The target is a CRM domain-containing protein from Lachnospiraceae.

Target sequence: MKSYIADSKMRARIRSAAQSIDPVLSIGKNALTPEFTHSVEEYMEKHEIMKINVLKNCDEDLRELGNTIAERSNTELVQIIGRKIVLYKPAKEEKNRAF

Starting nanobody, numbered sequentially rather than by an antibody scheme: QVQLVESGGGLVQAGGSLRLSCAASGRSISKDDVGWYRQAPGKQRELVAAIDNEGITYYGDFVKGRFTISRGNAKNTVYLQMNSLSVEDTAVYYCAAARVIGFTSGPLPEEDYFYWGQGTQVTVSS

Backbone model:
Amino acid sequence: MKSYIADSKMRARIRSAAQSIDPVLSIGKNALTPEFTHSVEEYMEKHEIMKINVLKNCDEDLRELGNTIAERSNTELVQIIGRKIVLYKPAKEEKNRAF
Amino acid sequence: QVQLVESGGGLVQAGGSLRLSCAASGRSISKDDVGWYRQAPGKQRELVAAIDNEGITYYGDFVKGRFTISRGNAKNTVYLQMNSLSVEDTAVYYCAAARVIGFTSGPLPEEDYFYWGQGTQVTVSS
């Protein structure tokens, strides 16, 4: 799959913007359901960056978890900060893209 | 975005009761973990009660059966019924919420709530 992020300069801008964004949901054990994927897709229809908190009781490898989420939701894993996963997907219309 | 507004606080005599309300707007919080916290002057904020996305409730040890957290079906609202109030219950009470997917083992930690209300003052006079 081709990346939504053209270069390292674009990635840096996205990571900078993500620093001020609060997580919008948390995931615990067994969270990777079709309903969760749909929730990510719905959120990303209106937002280009999504931050997801991973609760301490979730023992999964965060990079592996983030990659799985990104693949299923057609988003791109930008960063893992502590126990937070940052996803990116460009706005459908180019005029609405911030990055 | 979720906005939370607490109401129902005020001045009450010891032994009395109050019912606090946490009204949400922006989206439904019926599937969120919701907590009530309180902070008295000079003290750390502490859990009063929480209700998780499956309806399981948790209470701080100091509650001792006096308080009940519940959800309102049609009003996008969570309540805290407080009975047998004492002076030690005087504090600002905060509502907090976060959407959680999957299973947890206990109440959601304070740092994992993303939305907080402005708080409502409860003052218990002797």

All structures here are computed, and every binding outcome reflects a predicted interface score rather than a measurement.

Round 1 makes Y115F in the binder's CDR3 loop, and predicted binding is essentially unchanged. Y115 only grazes target V24, and without its hydroxyl the ring makes no consistent contact. The binder's neighbouring F114 also loses its packing against V24, which suggests that these contacts contribute little. The starting design remains the incumbent, the best design so far and the basis for the next variant.

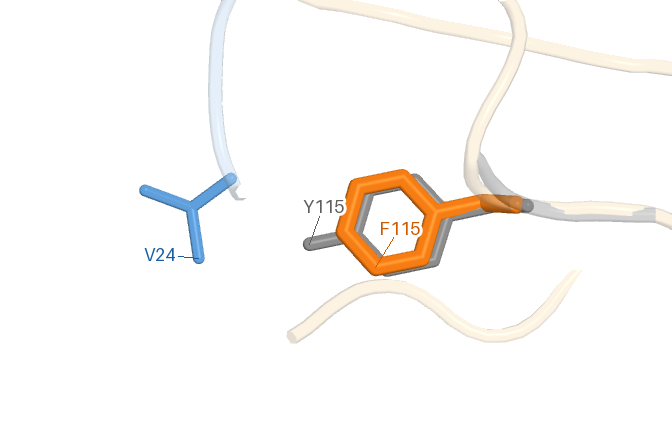
Y115F is shown near target V24, with the old side chain in gray, the new one in orange and the target in blue. Dashes in these pictures mark polar contacts in a single prediction; the text goes by what most predictions agree on, which may be fewer bonds.

Round 2 tries F114L+Y115W, and predicted affinity decreases. In the incumbent, the F114 ring lies against target P23, V24, L25 and N53, a largely nonpolar patch. The variant cannot be placed reliably on the target, so its contacts are unknown. Leucine may cover the patch less well, or tryptophan may be too bulky beside it, but this pair cannot separate the two effects.

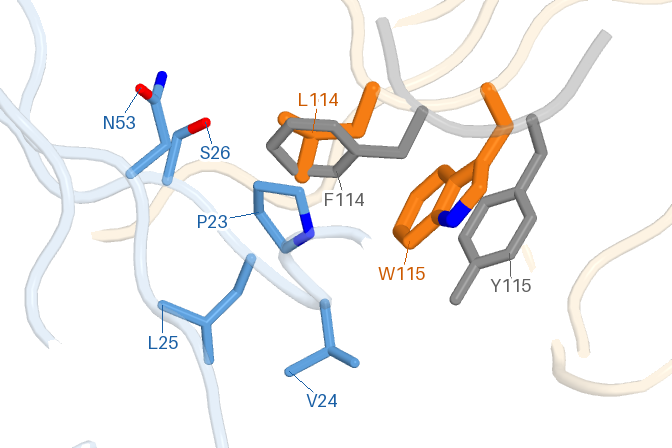
F114L+Y115W is shown with target P23, V24, L25, S26 and N53.

In round 3, the CDR3 substitution D112L is expected to hurt. The aspartate hydrogen-bonds to target N53 and rests against target L55, whereas the leucine variant has no dependable modelled pose. Leucine might seem a good partner for L55, but its side chain cannot form hydrogen bonds, and losing the polar link to N53 is a plausible cost.

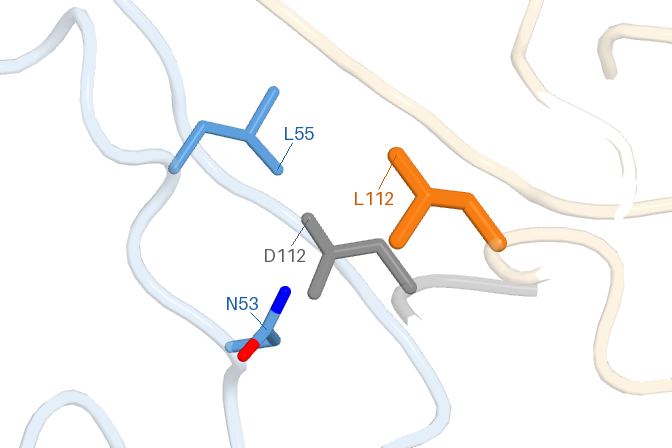
D112L is shown with target N53 and L55.

Round 4 introduces I101F in CDR3, and the variant is predicted to bind far more tightly. I101 forms backbone-to-backbone hydrogen bonds with target S26 and G28, while its side chain meets target A31 and F36. Phenylalanine keeps all of this and also reaches target L25, along with E35 and S39 on the helix that carries F36. The larger, flat ring probably fills a space between loop and helix that isoleucine only partly occupies. This variant becomes the incumbent.

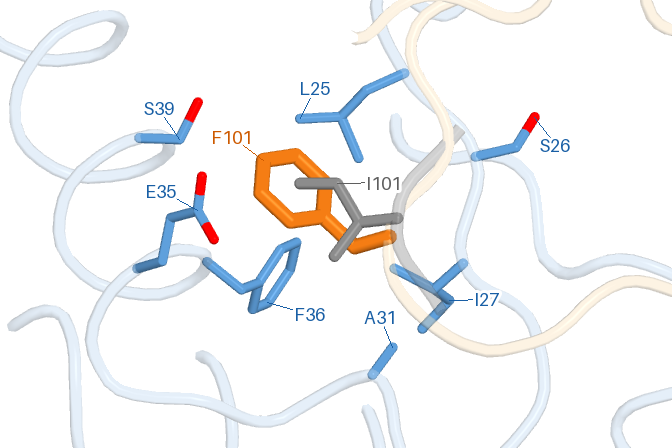
I101F is shown among target L25, S26, A31, E35, F36 and S39.

Round 5 applies R99K+F101I, and predicted binding is greatly reduced. Returning to isoleucine gives up the ring's contacts with target L25, E35 and S39. Nearby in CDR3, lysine preserves R99's packing against target L25 and its backbone bond to target S26, but not its salt bridge to E35. Binder K31, in CDR1, loses its own salt bridge to E35 as well. Undoing round 4 could explain much of the drop, so the separate cost of R99K is uncertain.

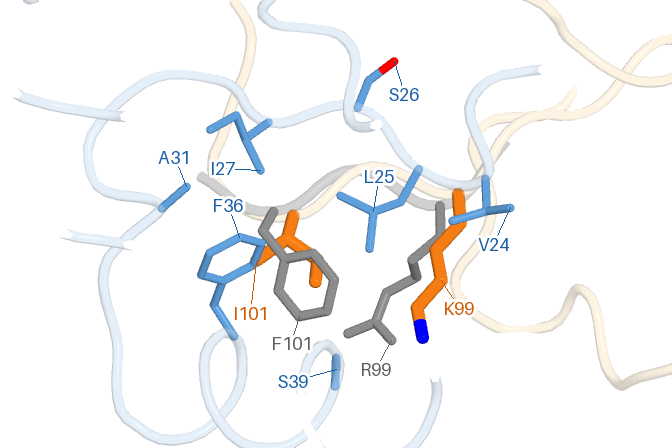
R99K+F101I is shown with target L25, S26, A31, F36 and S39.

With F101P in round 6, predicted affinity decreases sharply. No trustworthy pose emerges, but the chemistry suggests two problems. Proline is too compact to replace the aromatic ring against the target helix. It also constrains the main chain and lacks an amide hydrogen, at a position whose backbone bonds to target S26 and G28.

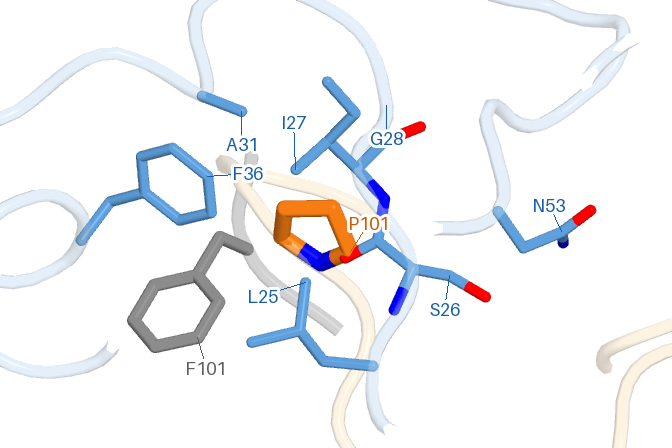
F101P is laid onto the earlier design's pose, with target L25, S26, G28, A31 and F36.

Round 7 combines F103E+E111H, both in CDR3, and the result is superior by the score. F103 lies against target K29 and N30, and its backbone hydrogen-bonds to target K29 and N57. Glutamate retains the backbone bonds and the K29 packing, and now hydrogen-bonds to N30. Binder E111 only skims target K56, H111 has no stable partner, and binder F101 slips away from target A31. A polar side chain may suit this polar target loop better than phenylalanine does, but neither substitution is tested alone. Both are carried forward into the new incumbent.

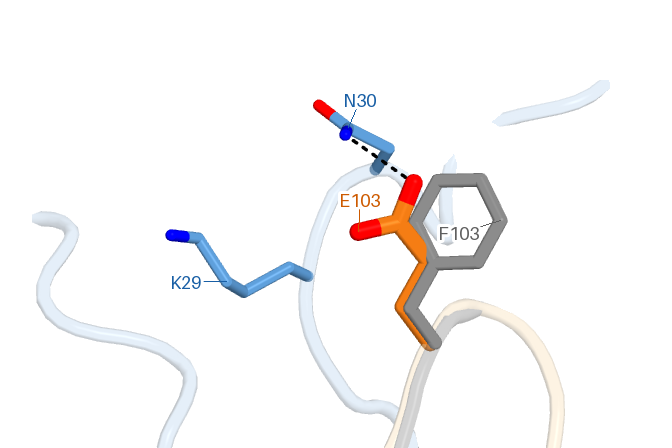
F103E is shown beside target K29 and N30.

Round 8 tests V100L+S105K in CDR3, and this variant is predicted to bind much more weakly. V100 makes only glancing contact with target S26 and L55, while leucine packs against both and against target I27. Lysine at 105 loses the serine's faint contact with target N57. These contacts do not readily explain so large a loss. Leucine could be crowding the backbone pairing on either side of it, or the added positive charge could be unfavorable. More contact evidently need not mean a better fit.

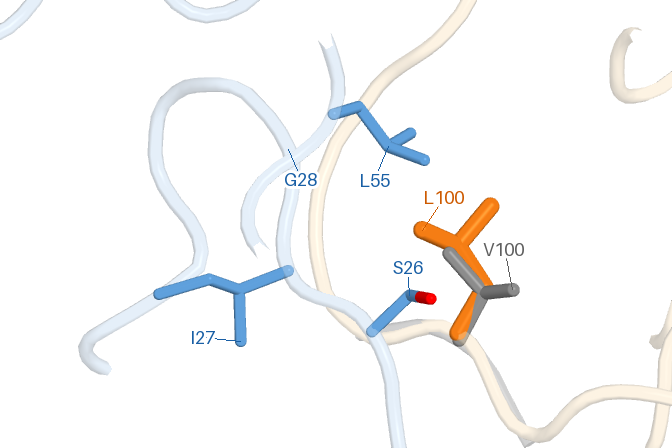
V100L is shown with target S26, I27, G28 and L55.

In round 9, F101A+F114S is far inferior by the score. The incumbent sets F101 against target L25, E35, F36 and S39, and F114 against target P23, V24, L25 and N53. With both rings replaced by small side chains, the binder has no reliable placement. The likely cause is the loss of buried nonpolar surface, although each position's share is unknown.

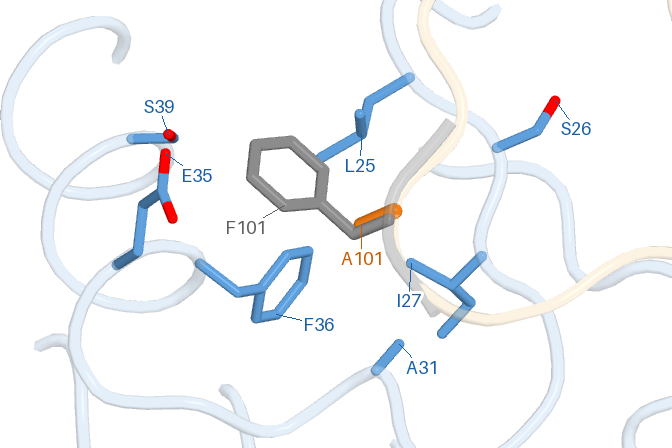
F101A is shown among target L25, A31, E35, F36 and S39.

Round 10 makes F101L+G102R, which is expected to hurt severely. Again the model leaves the variant's position unresolved. Leucine is hydrophobic but offers the target helix less surface than phenylalanine. Binder G102 sits lightly against target K29, N30 and A31, between residues whose backbones bond to the target, and a long, charged arginine may not fit there. Either change could be responsible.

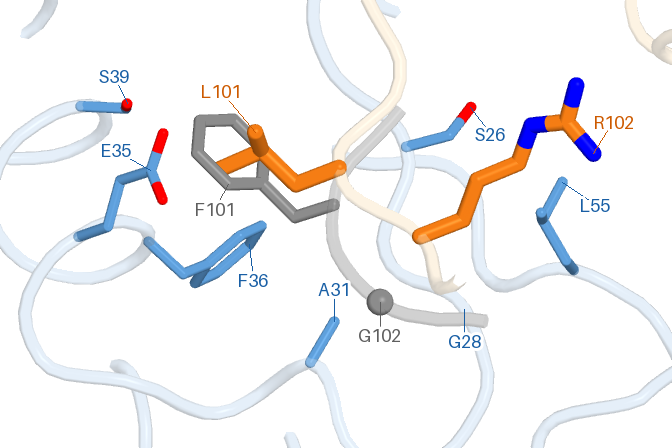
F101L+G102R is shown with target S26, G28, A31, E35, F36 and S39.

After S105V in round 11, predicted binding is about the same. Serine and valine alike merely brush target N57, so the serine hydroxyl seems to do little at the interface. Tolerance of a small, neutral replacement does not settle whether the lysine in round 8 is harmless. The incumbent keeps S105.

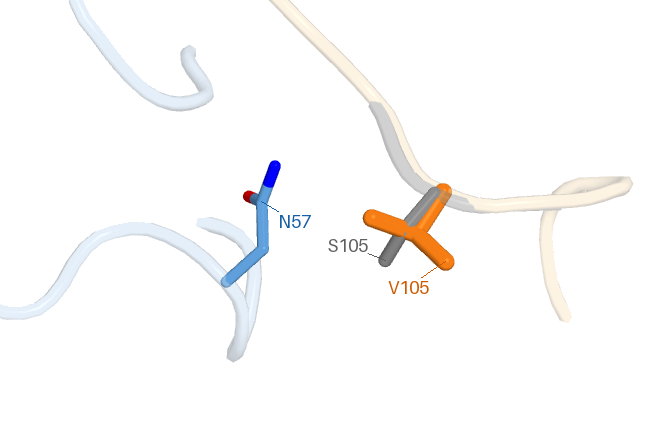
S105V is shown next to target N57.

Round 12 pairs E103F+F114D, and predicted affinity decreases steeply. Phenylalanine at 103 keeps the backbone bonds to target K29 and N57, but loses the K29 packing and trades the hydrogen bond to target N30 for simple contact. Aspartate at 114 hardly reaches the target stretch from P23 to S26 and no longer meets target N53. A short, charged group is probably a poor substitute for a ring on this mostly nonpolar surface, though reversing part of round 7 may add to the cost.

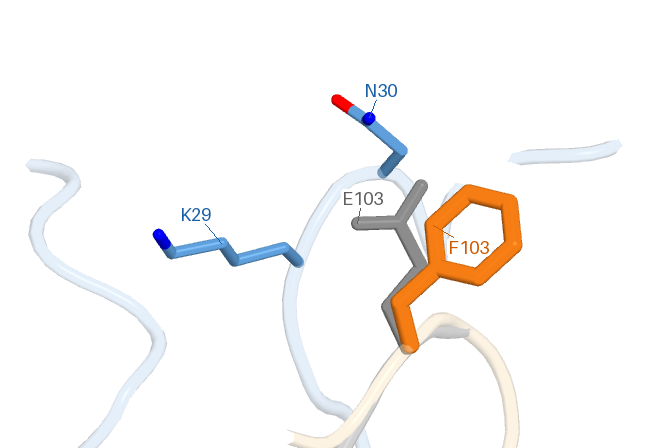
E103F is shown beside target K29 and N30.

Round 13 places A98Q near the start of CDR3, and predicted binding is improved. Alanine has no lasting contact with the target, whereas the longer glutamine reaches target S26 with a hydrogen bond. The other end of CDR3 adjusts too. F114 leaves target V24 and L25 and gains target K84, while binder Y115 gains a hydrogen bond to the backbone of target P23. The benefit may come from the glutamine's bond, from this adjustment or from both. Q98 joins the incumbent.

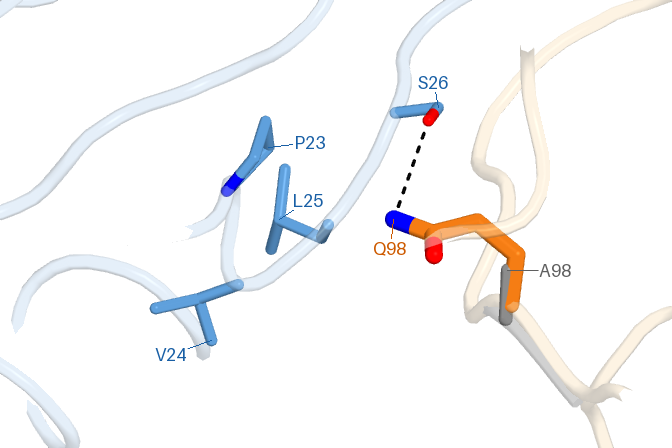
A98Q is shown with target P23, V24, L25 and S26.

In round 14, F114Y leaves predicted affinity roughly level. Tyrosine preserves the ring's packing against target P23, N53 and K84, and adds contact with target D22 and a hydrogen bond to K84. That bond may only repay the cost of taking the hydroxyl out of water. The shared aromatic ring appears to be what matters, and the incumbent retains F114.

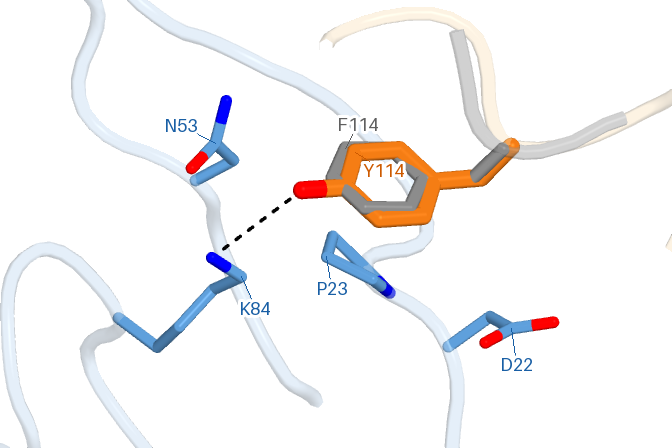
F114Y is shown among target D22, P23, N53 and K84.

Round 15 reverses a charge with E103K, and predicted binding is effectively unchanged. The hydrogen bond to target N30 disappears, the backbone bonds to target K29 and N57 persist, and binder F101 regains contact with target A31. This argues against crediting round 7 specifically to the negative charge or the N30 bond. Position 103 seems to work mainly through its backbone and to accept a long polar side chain of either charge. E103 stays.

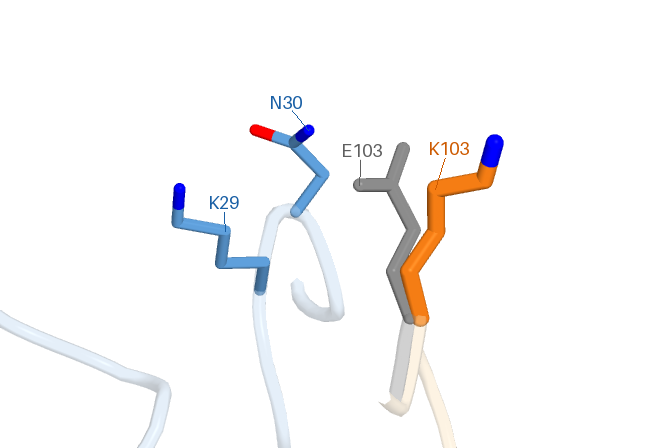
E103K is shown beside target K29 and N30.

Round 16 brings V100W+F114M, and the variant is far inferior by the score. Tryptophan presses against target S26 and L55, which valine only grazes, while methionine keeps target P23 but loses target N53 and K84. Elsewhere, binder E103 gains packing against target N30, but binder R99 loses its salt bridge to target E35 and binder L108 comes off L55. Bulk at 100 may displace the loop, and flexible methionine may be a poor stand-in for a ring. The two effects remain entangled.

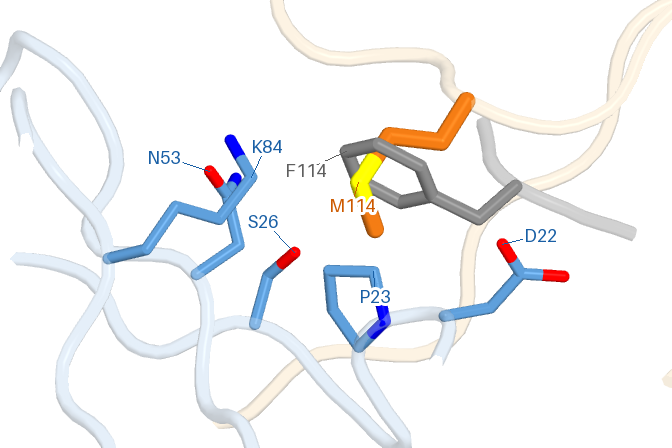
F114M is shown with target D22, P23, S26, N53 and K84.

Round 17 makes F114P alone, and predicted binding is greatly reduced. Proline meets only target D22, giving up the ring's contacts with target P23, N53 and K84. Binder D112 also loses its packing against target L55, and binder Y115 its bond to P23, although binder Q98 gains packing and a hydrogen bond at target L25. This single substitution shows that position 114 matters in its own right, probably through both the ring's surface and a backbone shape that positions its neighbours.

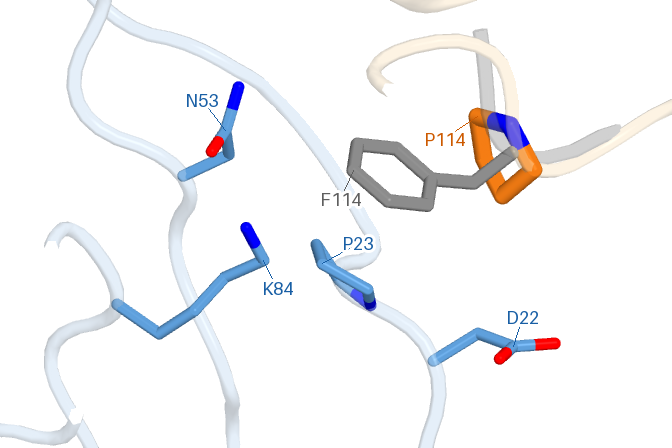
F114P is shown among target D22, P23, N53 and K84.

With Q98Y+D112M in round 18, the design is predicted to bind far more weakly. Tyrosine spreads across target P23 through S26 and hydrogen-bonds to the backbone of L25 and S26. Methionine touches target N53 but lacks the aspartate's hydrogen bond to it and its contact with target L55. Binder V100, E103 and T104 gain packing, yet binder F114 loses target N53 and K84, and the salt bridge from binder R99 to target E35 breaks. The new contacts seem to come at the expense of more valuable ones, though neither substitution can be blamed alone.

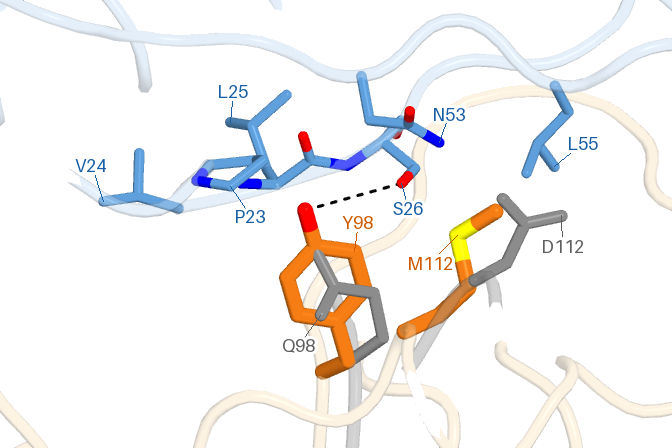
Q98Y+D112M is shown with target P23, V24, L25, S26, N53 and L55.

Round 19 makes K31H in CDR1, and predicted affinity holds about steady. The lysine's salt bridge to target E35 is lost, histidine finds no regular partner, and binder Q1 picks up contact with target V24. The bridge may be worth little because binder R99 also pairs with E35, or the new contact may compensate. The incumbent keeps K31.

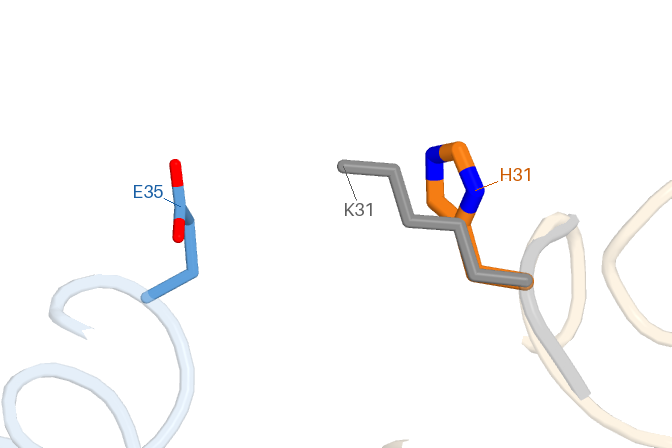
K31H is shown near target E35.

The highest-ranked design in the series is the incumbent from round 13. It carries A98Q+I101F+F103E+E111H, has a confidently modelled interface, and is predicted to bind far more tightly than the start.

Final sequence: QVQLVESGGGLVQAGGSLRLSCAASGRSISKDDVGWYRQAPGKQRELVAAIDNEGITYYGDFVKGRFTISRGNAKNTVYLQMNSLSVEDTAVYYCAAQRVFGETSGPLPEHDYFYWGQGTQVTVSS

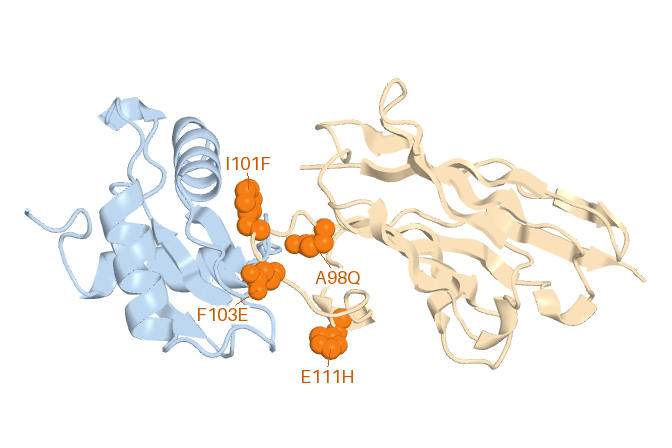
The whole final complex is shown with the target in pale blue, the binder in pale orange and the side chains that differ from the start as orange spheres.

For this target, the predictions favor a CDR3 whose backbone at positions 99, 101 and 103 pairs with target S26, G28 and K29, supported by two aromatic side chains. Phenylalanine at binder position 101 brings the clearest gain, spanning target L25 and the helix residues E35, F36 and S39. At binder position 114, either phenylalanine or tyrosine serves against target P23, N53 and K84.

Around those rings, the predictions favor glutamine at 98 for a hydrogen bond to target S26 and aspartate at 112 for one to target N53. The best design also keeps R99 against target L25 and E35, and L108 against target L55, though neither is tested alone. Glutamate and lysine do about equally well at 103, with H111 present in both cases. Binder positions 31 and 105 tolerate the single substitutions tried, as does 115, although that test predates its hydrogen bond to target P23.

The changes to avoid are proline at 101 or 114, smaller or charged replacements for the rings, and hydrophobic replacements for D112. Enlarging V100 or G102, or placing tyrosine at 98 or lysine at 105, also looks risky, on the weaker evidence of paired substitutions. Extra contacts are expected to help only when they leave the backbone pairing and both rings well seated.